# Design review: a minibinder for a Staphylococcaceae helix-turn-helix transcriptional regulator

The starting design was a 92-residue minibinder whose three helices lay against a helix-turn-helix transcriptional regulator from Staphylococcaceae. All structures and binding effects described here came from computation rather than experiment.

Target sequence: MSVAIKKMAFKFSIVKKGWNVKQLAEQVPMDYVYLNKIINGKANPSDLMAIKIANALNVDVSEIFEMKEKV

Starting design: SKAARKAYNAFAKSVAKEVAEELKKLRKEVQKKAKDPKKADAKFDVFENRVELIAIRILMIIGKIIALLTGESKEVVKKLENAIKTADELFQ

In silico complex, binder last:
Amino acid sequence: MSVAIKKMAFKFSIVKKGWNVKQLAEQVPMDYVYLNKIINGKANPSDLMAIKIANALNVDVSEIFEMKEKV
Amino acid sequence: SKAARKAYNAFAKSVAKEVAEELKKLRKEVQKKAKDPKKADAKFDVFENRVELIAIRILMIIGKIIALLTGESKEVVKKLENAIKTADELFQ
Repeated sequence: MSVAIKKMAFKFSIVKKGWNVKQLAEQVPMDYVYLNKIINGKANPSDLMAIKIANALNVDVSEIFEMKEKV
Repeated sequence: SKAARKAYNAFAKSVAKEVAEELKKLRKEVQKKAKDPKKADAKFDVFENRVELIAIRILMIIGKIIALLTGESKEVVKKLENAIKTADELFQ
């Protein structure tokens, strides 16, 4: 199963928090380089990691991530 | 106003969804007509980030205007002003 970021919705959410990506990485917490890849659609997080990111932003996981069907 | 804030959030989420969907359609069209789809896709990433930045800025400005028109606190308006500044820094 693949979890893909909704880049536009994510950018809206983090901007509302007033955080940069490094601050979000500290709040999750998670590795900054890995988070940056997820945000840019270059990596897909696990379901658990997606939930943790959404929780740090105080939004529902479905608001900023979508499930992708495996090919 | 709580009701106005809720309506704005729903509007903003809808706009964000529509922008994402239209960018997806446009990316497909560019890939279909490109001689080198992978290179075109990489260039589209840059374009997409710029469009998303512009859209976020517009949404924050609209949110600020609504907050001012509905008499929200100075604290709420200040947070929206800071969000507008953050949008430029986040997506460079």

The site centred on a target helix presenting hydrophobic M8, F12 and V15 among the lysines K7, K11 and K16. From the binder's second helix, A55, I56, L59 and M60 covered the hydrophobic patch, while D45, E48 and E52 formed salt bridges with the target's K42, K7 and K11, respectively. The binder's first helix added packing against M8 and F12, and its third reached K11, V15 and G18.

Each trial made one edit to the current lead, the best design up to that point.

## 1. E52H

E52H was predicted to be deleterious, and the starting design remained the current lead. The glutamate, on the binder's second helix, had packed against the target's M8 and formed a salt bridge with K11. The variant could not be placed confidently. Losing the charge pair may have mattered, at least in this sequence background.

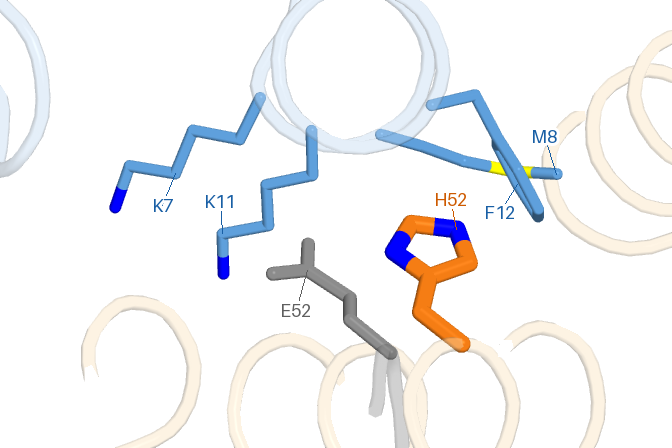
E52H near the target's K7, M8, K11 and F12, with the old side chain in gray, the new one in orange and target residues in blue. Only one of the repeated predictions is pictured each time, with dashes for its possible hydrogen bonds; some don't hold up in repeat predictions, and the text doesn't count them.

## 2. E52D

With E52D, predicted affinity stayed about the same, and the edit was not kept. Aspartate preserved the salt bridge to the target's K11 and the packing against M8, and also rested against K11. A shorter acid could apparently do the same job.

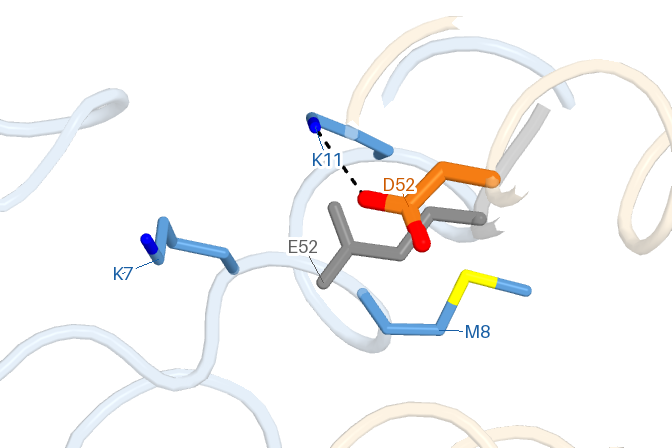
E52D beside the target's K7, M8 and K11.

## 3. M60L

The modelled interface improved with M60L, which became part of the current lead. Methionine had reached from the second helix to the target's F12, V15 and K16, whereas leucine touched only F12. The binder also lost N9's hydrogen bond to K16, K13's packing against E63 and I56's against V15. These losses do not explain the gain, though a less flexible side chain may be easier to hold against F12.

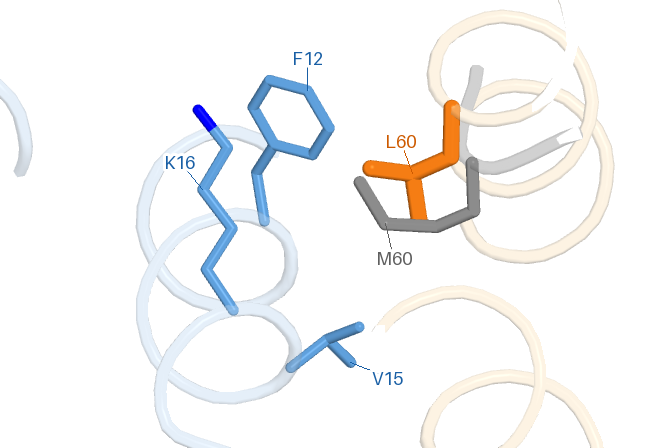
M60L with the target's F12, V15 and K16.

## 4. A20D

A20D was predicted to be neutral and was not carried forward. Alanine, on the first helix, had made no persistent target contact. Aspartate hydrogen-bonded to the backbone of the target's M8 and packed against that residue, and the binder's F91 gained packing against K11 relative to the current lead. In this background, the cost of stripping water from the carboxylate may have offset the new contacts.

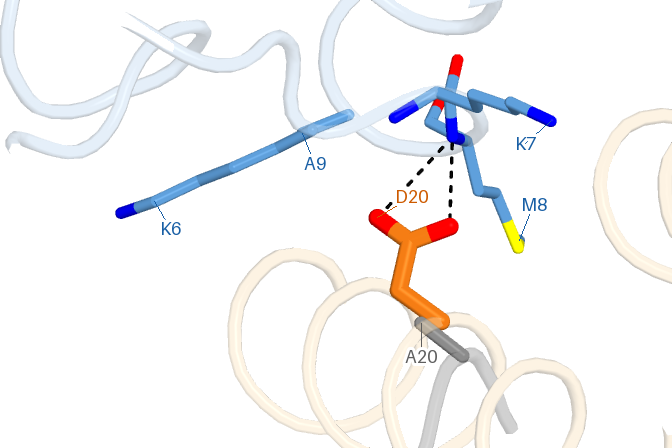
A20D near the target's K6, K7, M8 and A9.

## 5. E89K

By the model, E89K left the design about as likely to bind, so the current lead stood. Neither side chain at this third-helix position engaged the target consistently, which probably explains why reversing the charge mattered so little.

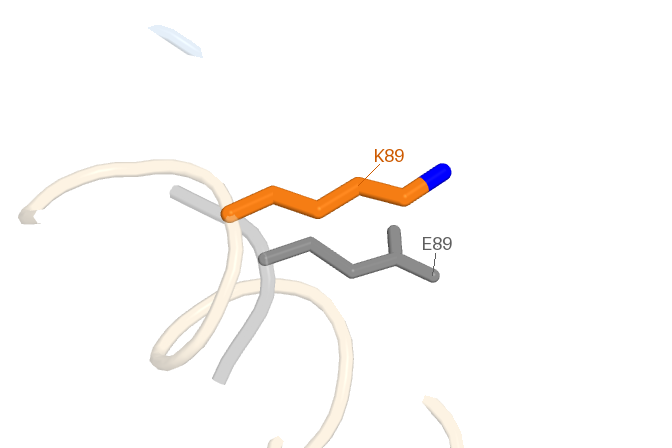
E89K, with no target residue close enough to be drawn.

## 6. A87F

Predicted affinity decreased sharply with A87F, and the edit was dropped. The third-helix alanine had sat against the target's V15, and no reliable binding arrangement emerged with phenylalanine. A space suited to a methyl group probably could not take an aromatic ring.

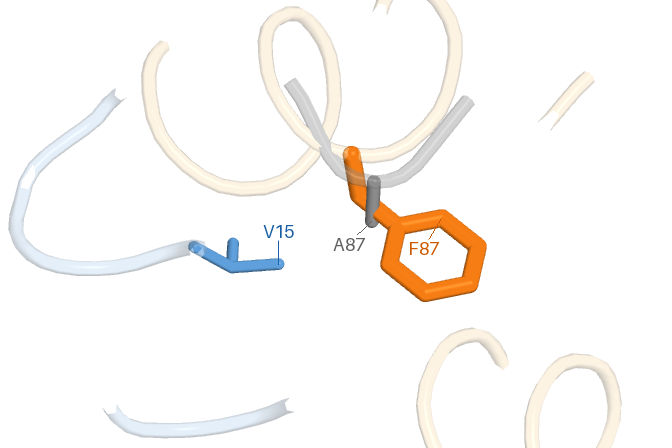
A87F beside the target's V15.

## 7. L59E

L59E was predicted to be strongly deleterious and was discarded. Leucine, on the second helix, had packed against the target's F12, while the glutamate variant had no dependable placement. The edit likely traded hydrophobic packing for a partly buried charge, a poor exchange even on a lysine-rich target.

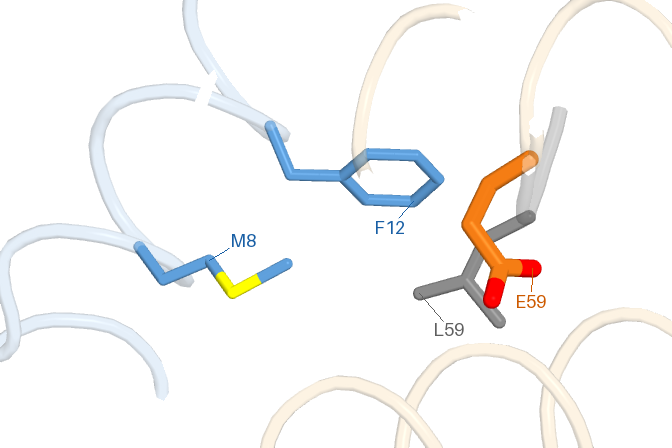
L59E with the target's M8 and F12.

## 8. A16L

A16L made no clear difference to predicted affinity, and alanine stayed. Leucine retained this first-helix position's contact with the target's M8 and extended to F12. There seemed to be room for a larger side chain, but filling it brought no evident advantage.

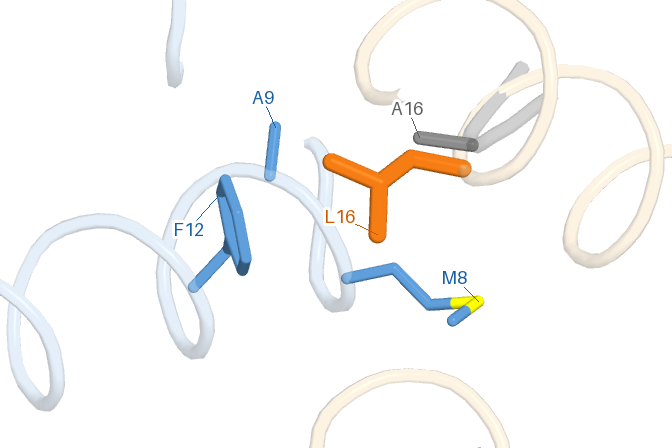
A16L near the target's M8, A9 and F12.

## 9. R27P

With R27P the modelled interface deteriorated severely, so arginine was retained. It had sat near the target's K7, a potentially repulsive pairing, yet the proline variant could not be positioned with confidence. Proline lacks a backbone amide hydrogen and probably disrupted the first helix, outweighing any electrostatic relief.

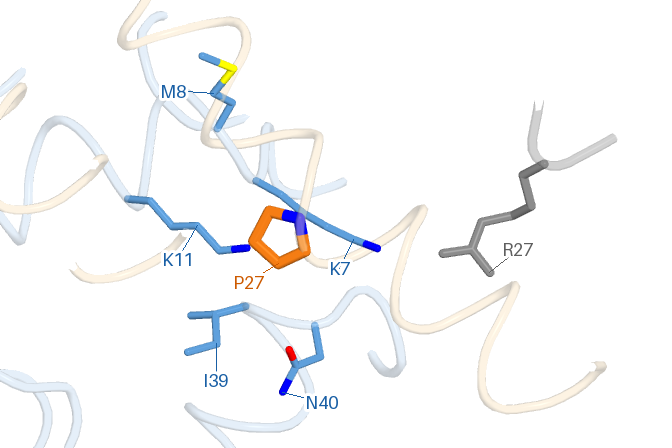
R27P, with the variant laid onto the earlier design's pose, near the target's K7, M8, K11, I39 and N40.

## 10. N49E

N49E made the design less likely to bind, by the model, and was set aside. Asparagine had hydrogen-bonded to the target's K11, and the variant's binding mode was uncertain. Although glutamate can pair with lysine, it may have fitted poorly here or been repelled by D45, E48 and E52 on its own helix.

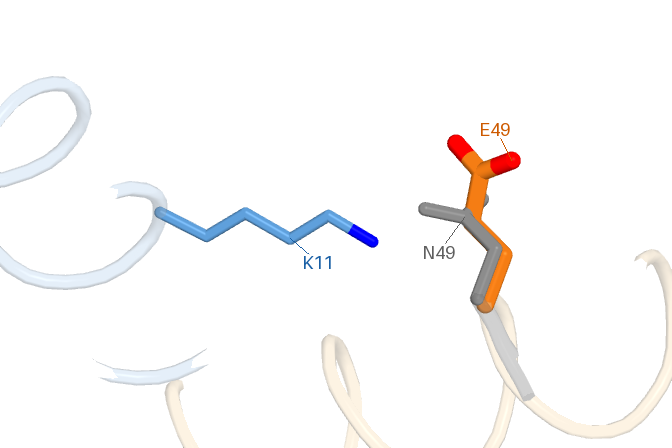
N49E beside the target's K11.

## 11. E48I

A large decrease in predicted affinity followed E48I, which was rejected. The second-helix glutamate had formed a salt bridge with the target's K7, and no trustworthy complex was obtained with isoleucine. Loss of that pairing was the likely cause, perhaps compounded by placing a branched hydrophobic group beside a charge.

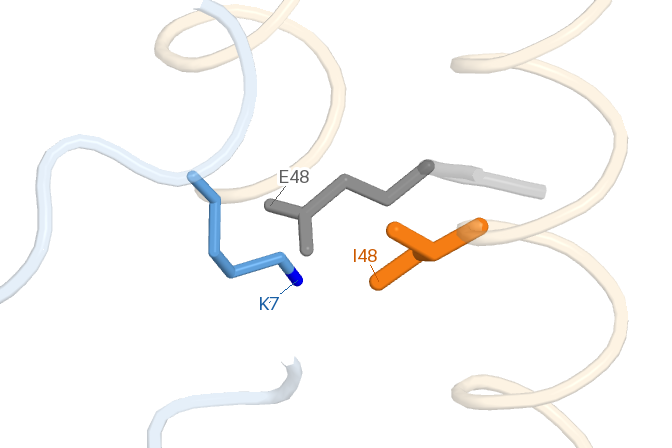
E48I with the target's K7.

## 12. L60A

L60A was predicted to be deleterious, and the current lead kept its leucine. That side chain had rested on the target's F12, whereas the alanine variant found no convincing position. Both methionine and leucine had reached F12, and alanine was probably too short to do so.

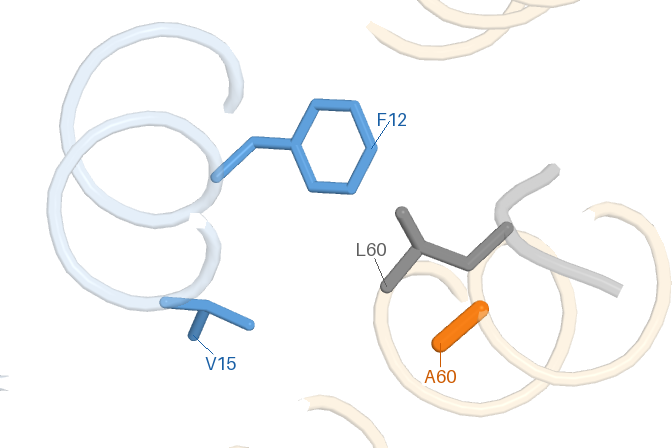
L60A near the target's F12 and V15.

## 13. E48Q

The modelled interface deteriorated with E48Q, so glutamate remained. Glutamine has nearly the same shape but cannot form the salt bridge to the target's K7, and the variant's placement was unreliable. Together with E48I, this suggested that the charge itself mattered, with a polar substitute less damaging than a hydrophobic one.

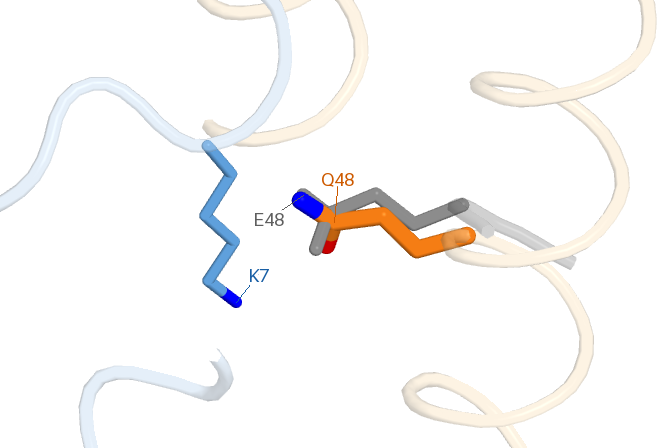
E48Q beside the target's K7.

## 14. A87W

By the model, A87W made binding far less likely, and it was not adopted. Alanine's contact with the target's V15 gave way to a complex too uncertain to interpret. As with phenylalanine, the bulky side chain probably kept the third helix from approaching the target.

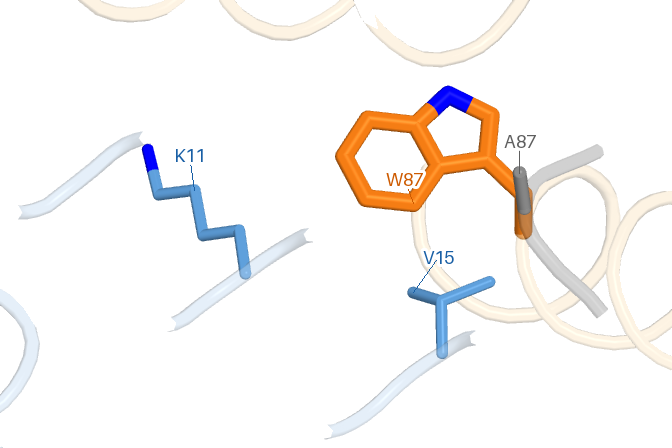
A87W with the target's K11 and V15.

## 15. E52H

Predicted affinity increased with E52H, and the edit joined M60L in the current lead. Histidine kept the packing against the target's M8, added packing against K7 and replaced the salt bridge to K11 with a hydrogen bond.

The same edit had been unfavorable in trial 1, where the only difference was methionine at binder position 60. Leucine there may have let the second helix settle in a way that accommodated the ring, although the contacts did not establish a mechanism.

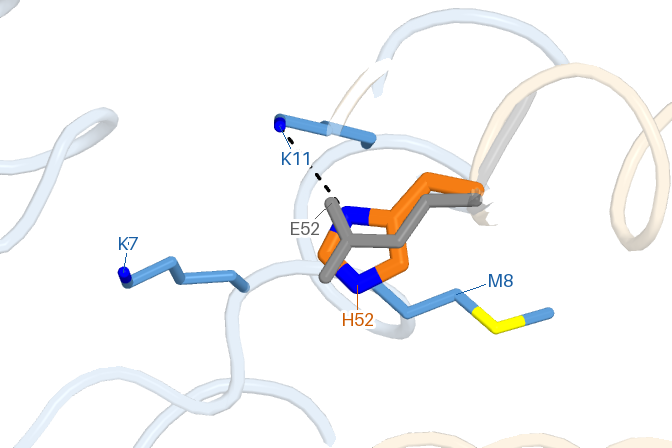
E52H among the target's K7, M8 and K11.

## 16. A20D

A20D was predicted to be strongly beneficial and entered the current lead. Where alanine had made no lasting contact, aspartate hydrogen-bonded to the backbone of the target's K7 and M8 and packed against M8. The binder's E48 gained packing against K7, while its R27 came near the like-charged K42.

K7 and M8 lie at the start of a target helix, where backbone amides lack helical partners, so the carboxylate probably acted as a cap. In trial 4 it had bonded only to M8. The sole sequence difference was the binder's H52, which apparently allowed a better fit.

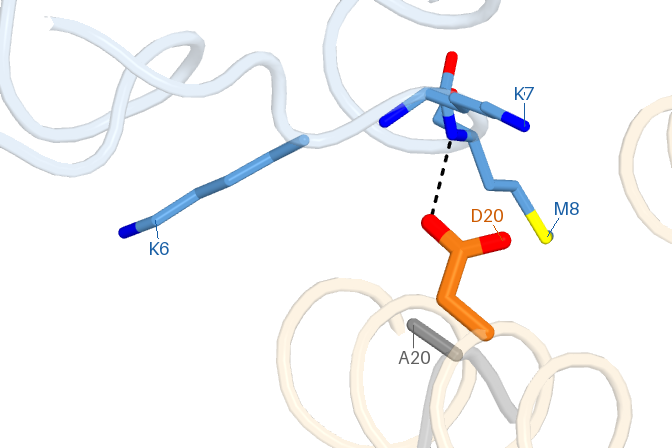
A20D beside the target's K6, K7 and M8.

## 17. I56W

I56W caused the modelled interface to deteriorate greatly and was discarded. Isoleucine had occupied the middle of the site, touching the target's M8, K11, F12 and V15. The tryptophan variant could not be seated reliably, most likely because its ring system overfilled that space.

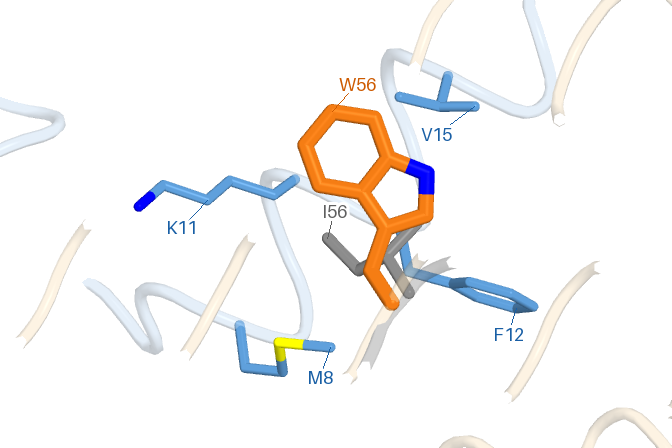
I56W among the target's M8, K11, F12 and V15.

## 18. D20L

With D20L, predicted affinity fell steeply, and aspartate was retained. Leucine still touched the target's M8 but could not hydrogen-bond to the K7 and M8 backbone. The binder also lost packing of E48 against K7, A55 against M8 and I56 against V15. This supported the view that aspartate contributed mainly through its hydrogen bonds.

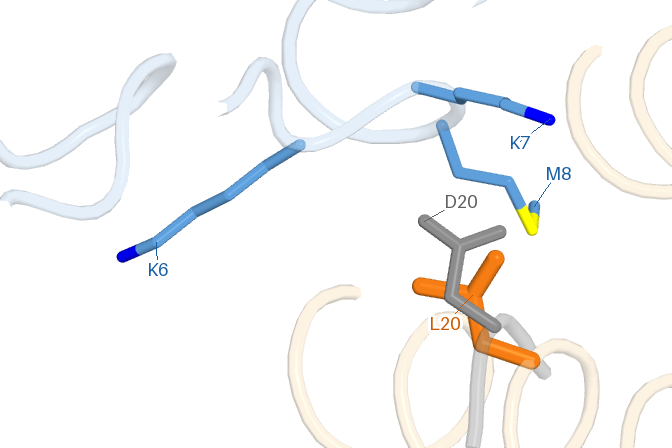
D20L near the target's K6, K7 and M8.

## 19. F91L

F91L made the design far more likely to bind, by the model, and was kept. Phenylalanine, near the end of the third helix, had packed against the target's K11. Leucine had no consistent target contact, while the binder's D20 gained packing against K7. These changes hardly explain so large a gain, though removing the ring may have let the binder settle more favorably.

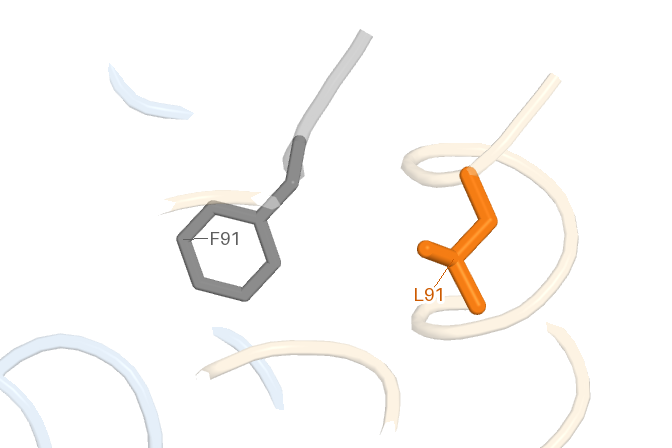
F91L, with the old binder laid onto the new pose and no target residue close enough to be drawn.

## The final design

The best design of the series carried A20D, E52H, M60L and F91L. Its interface was modelled with confidence, and its predicted binding was far better than that of the starting design.

Final sequence: SKAARKAYNAFAKSVAKEVDEELKKLRKEVQKKAKDPKKADAKFDVFENRVHLIAIRILLIIGKIIALLTGESKEVVKKLENAIKTADELLQ

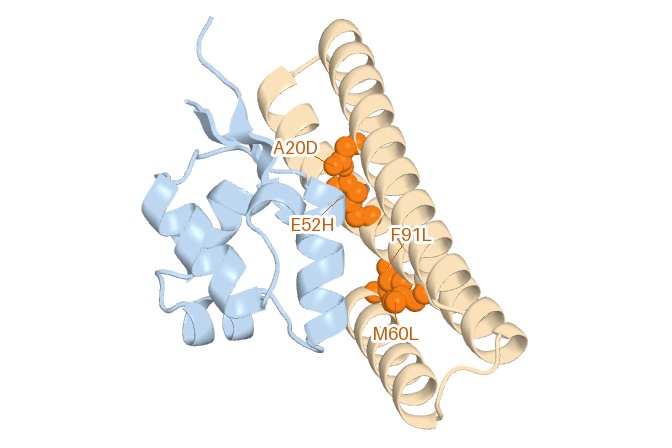
The whole final complex, with the target in pale blue, the binder in pale orange and side chains that differ from the start as orange spheres.

## What this target wants from a binder

The predictions favored medium-sized aliphatic side chains over the target's M8, F12 and V15: isoleucine at binder position 56 and leucines at 59 and 60. On the third helix, they preferred alanine to large aromatics at 87, and leucine to phenylalanine at 91.

Around that core, they favored precisely placed polar groups. Binder position 20 did best with aspartate against the target's K7 and M8 backbone, 48 with glutamate paired to K7, and 49 with asparagine bonded to K11. Histidine at 52 helped once L60 was present, and D20 helped once H52 was, so these residues are best carried together. The binder's D41 and D45 paired with the target's K42 in the final model, but neither was varied.

The predictions argued against large rings at 56 or 87, an acid at 49 or 59, shortening 60 to alanine, removing the acid at 20 or 48, and proline within the first helix.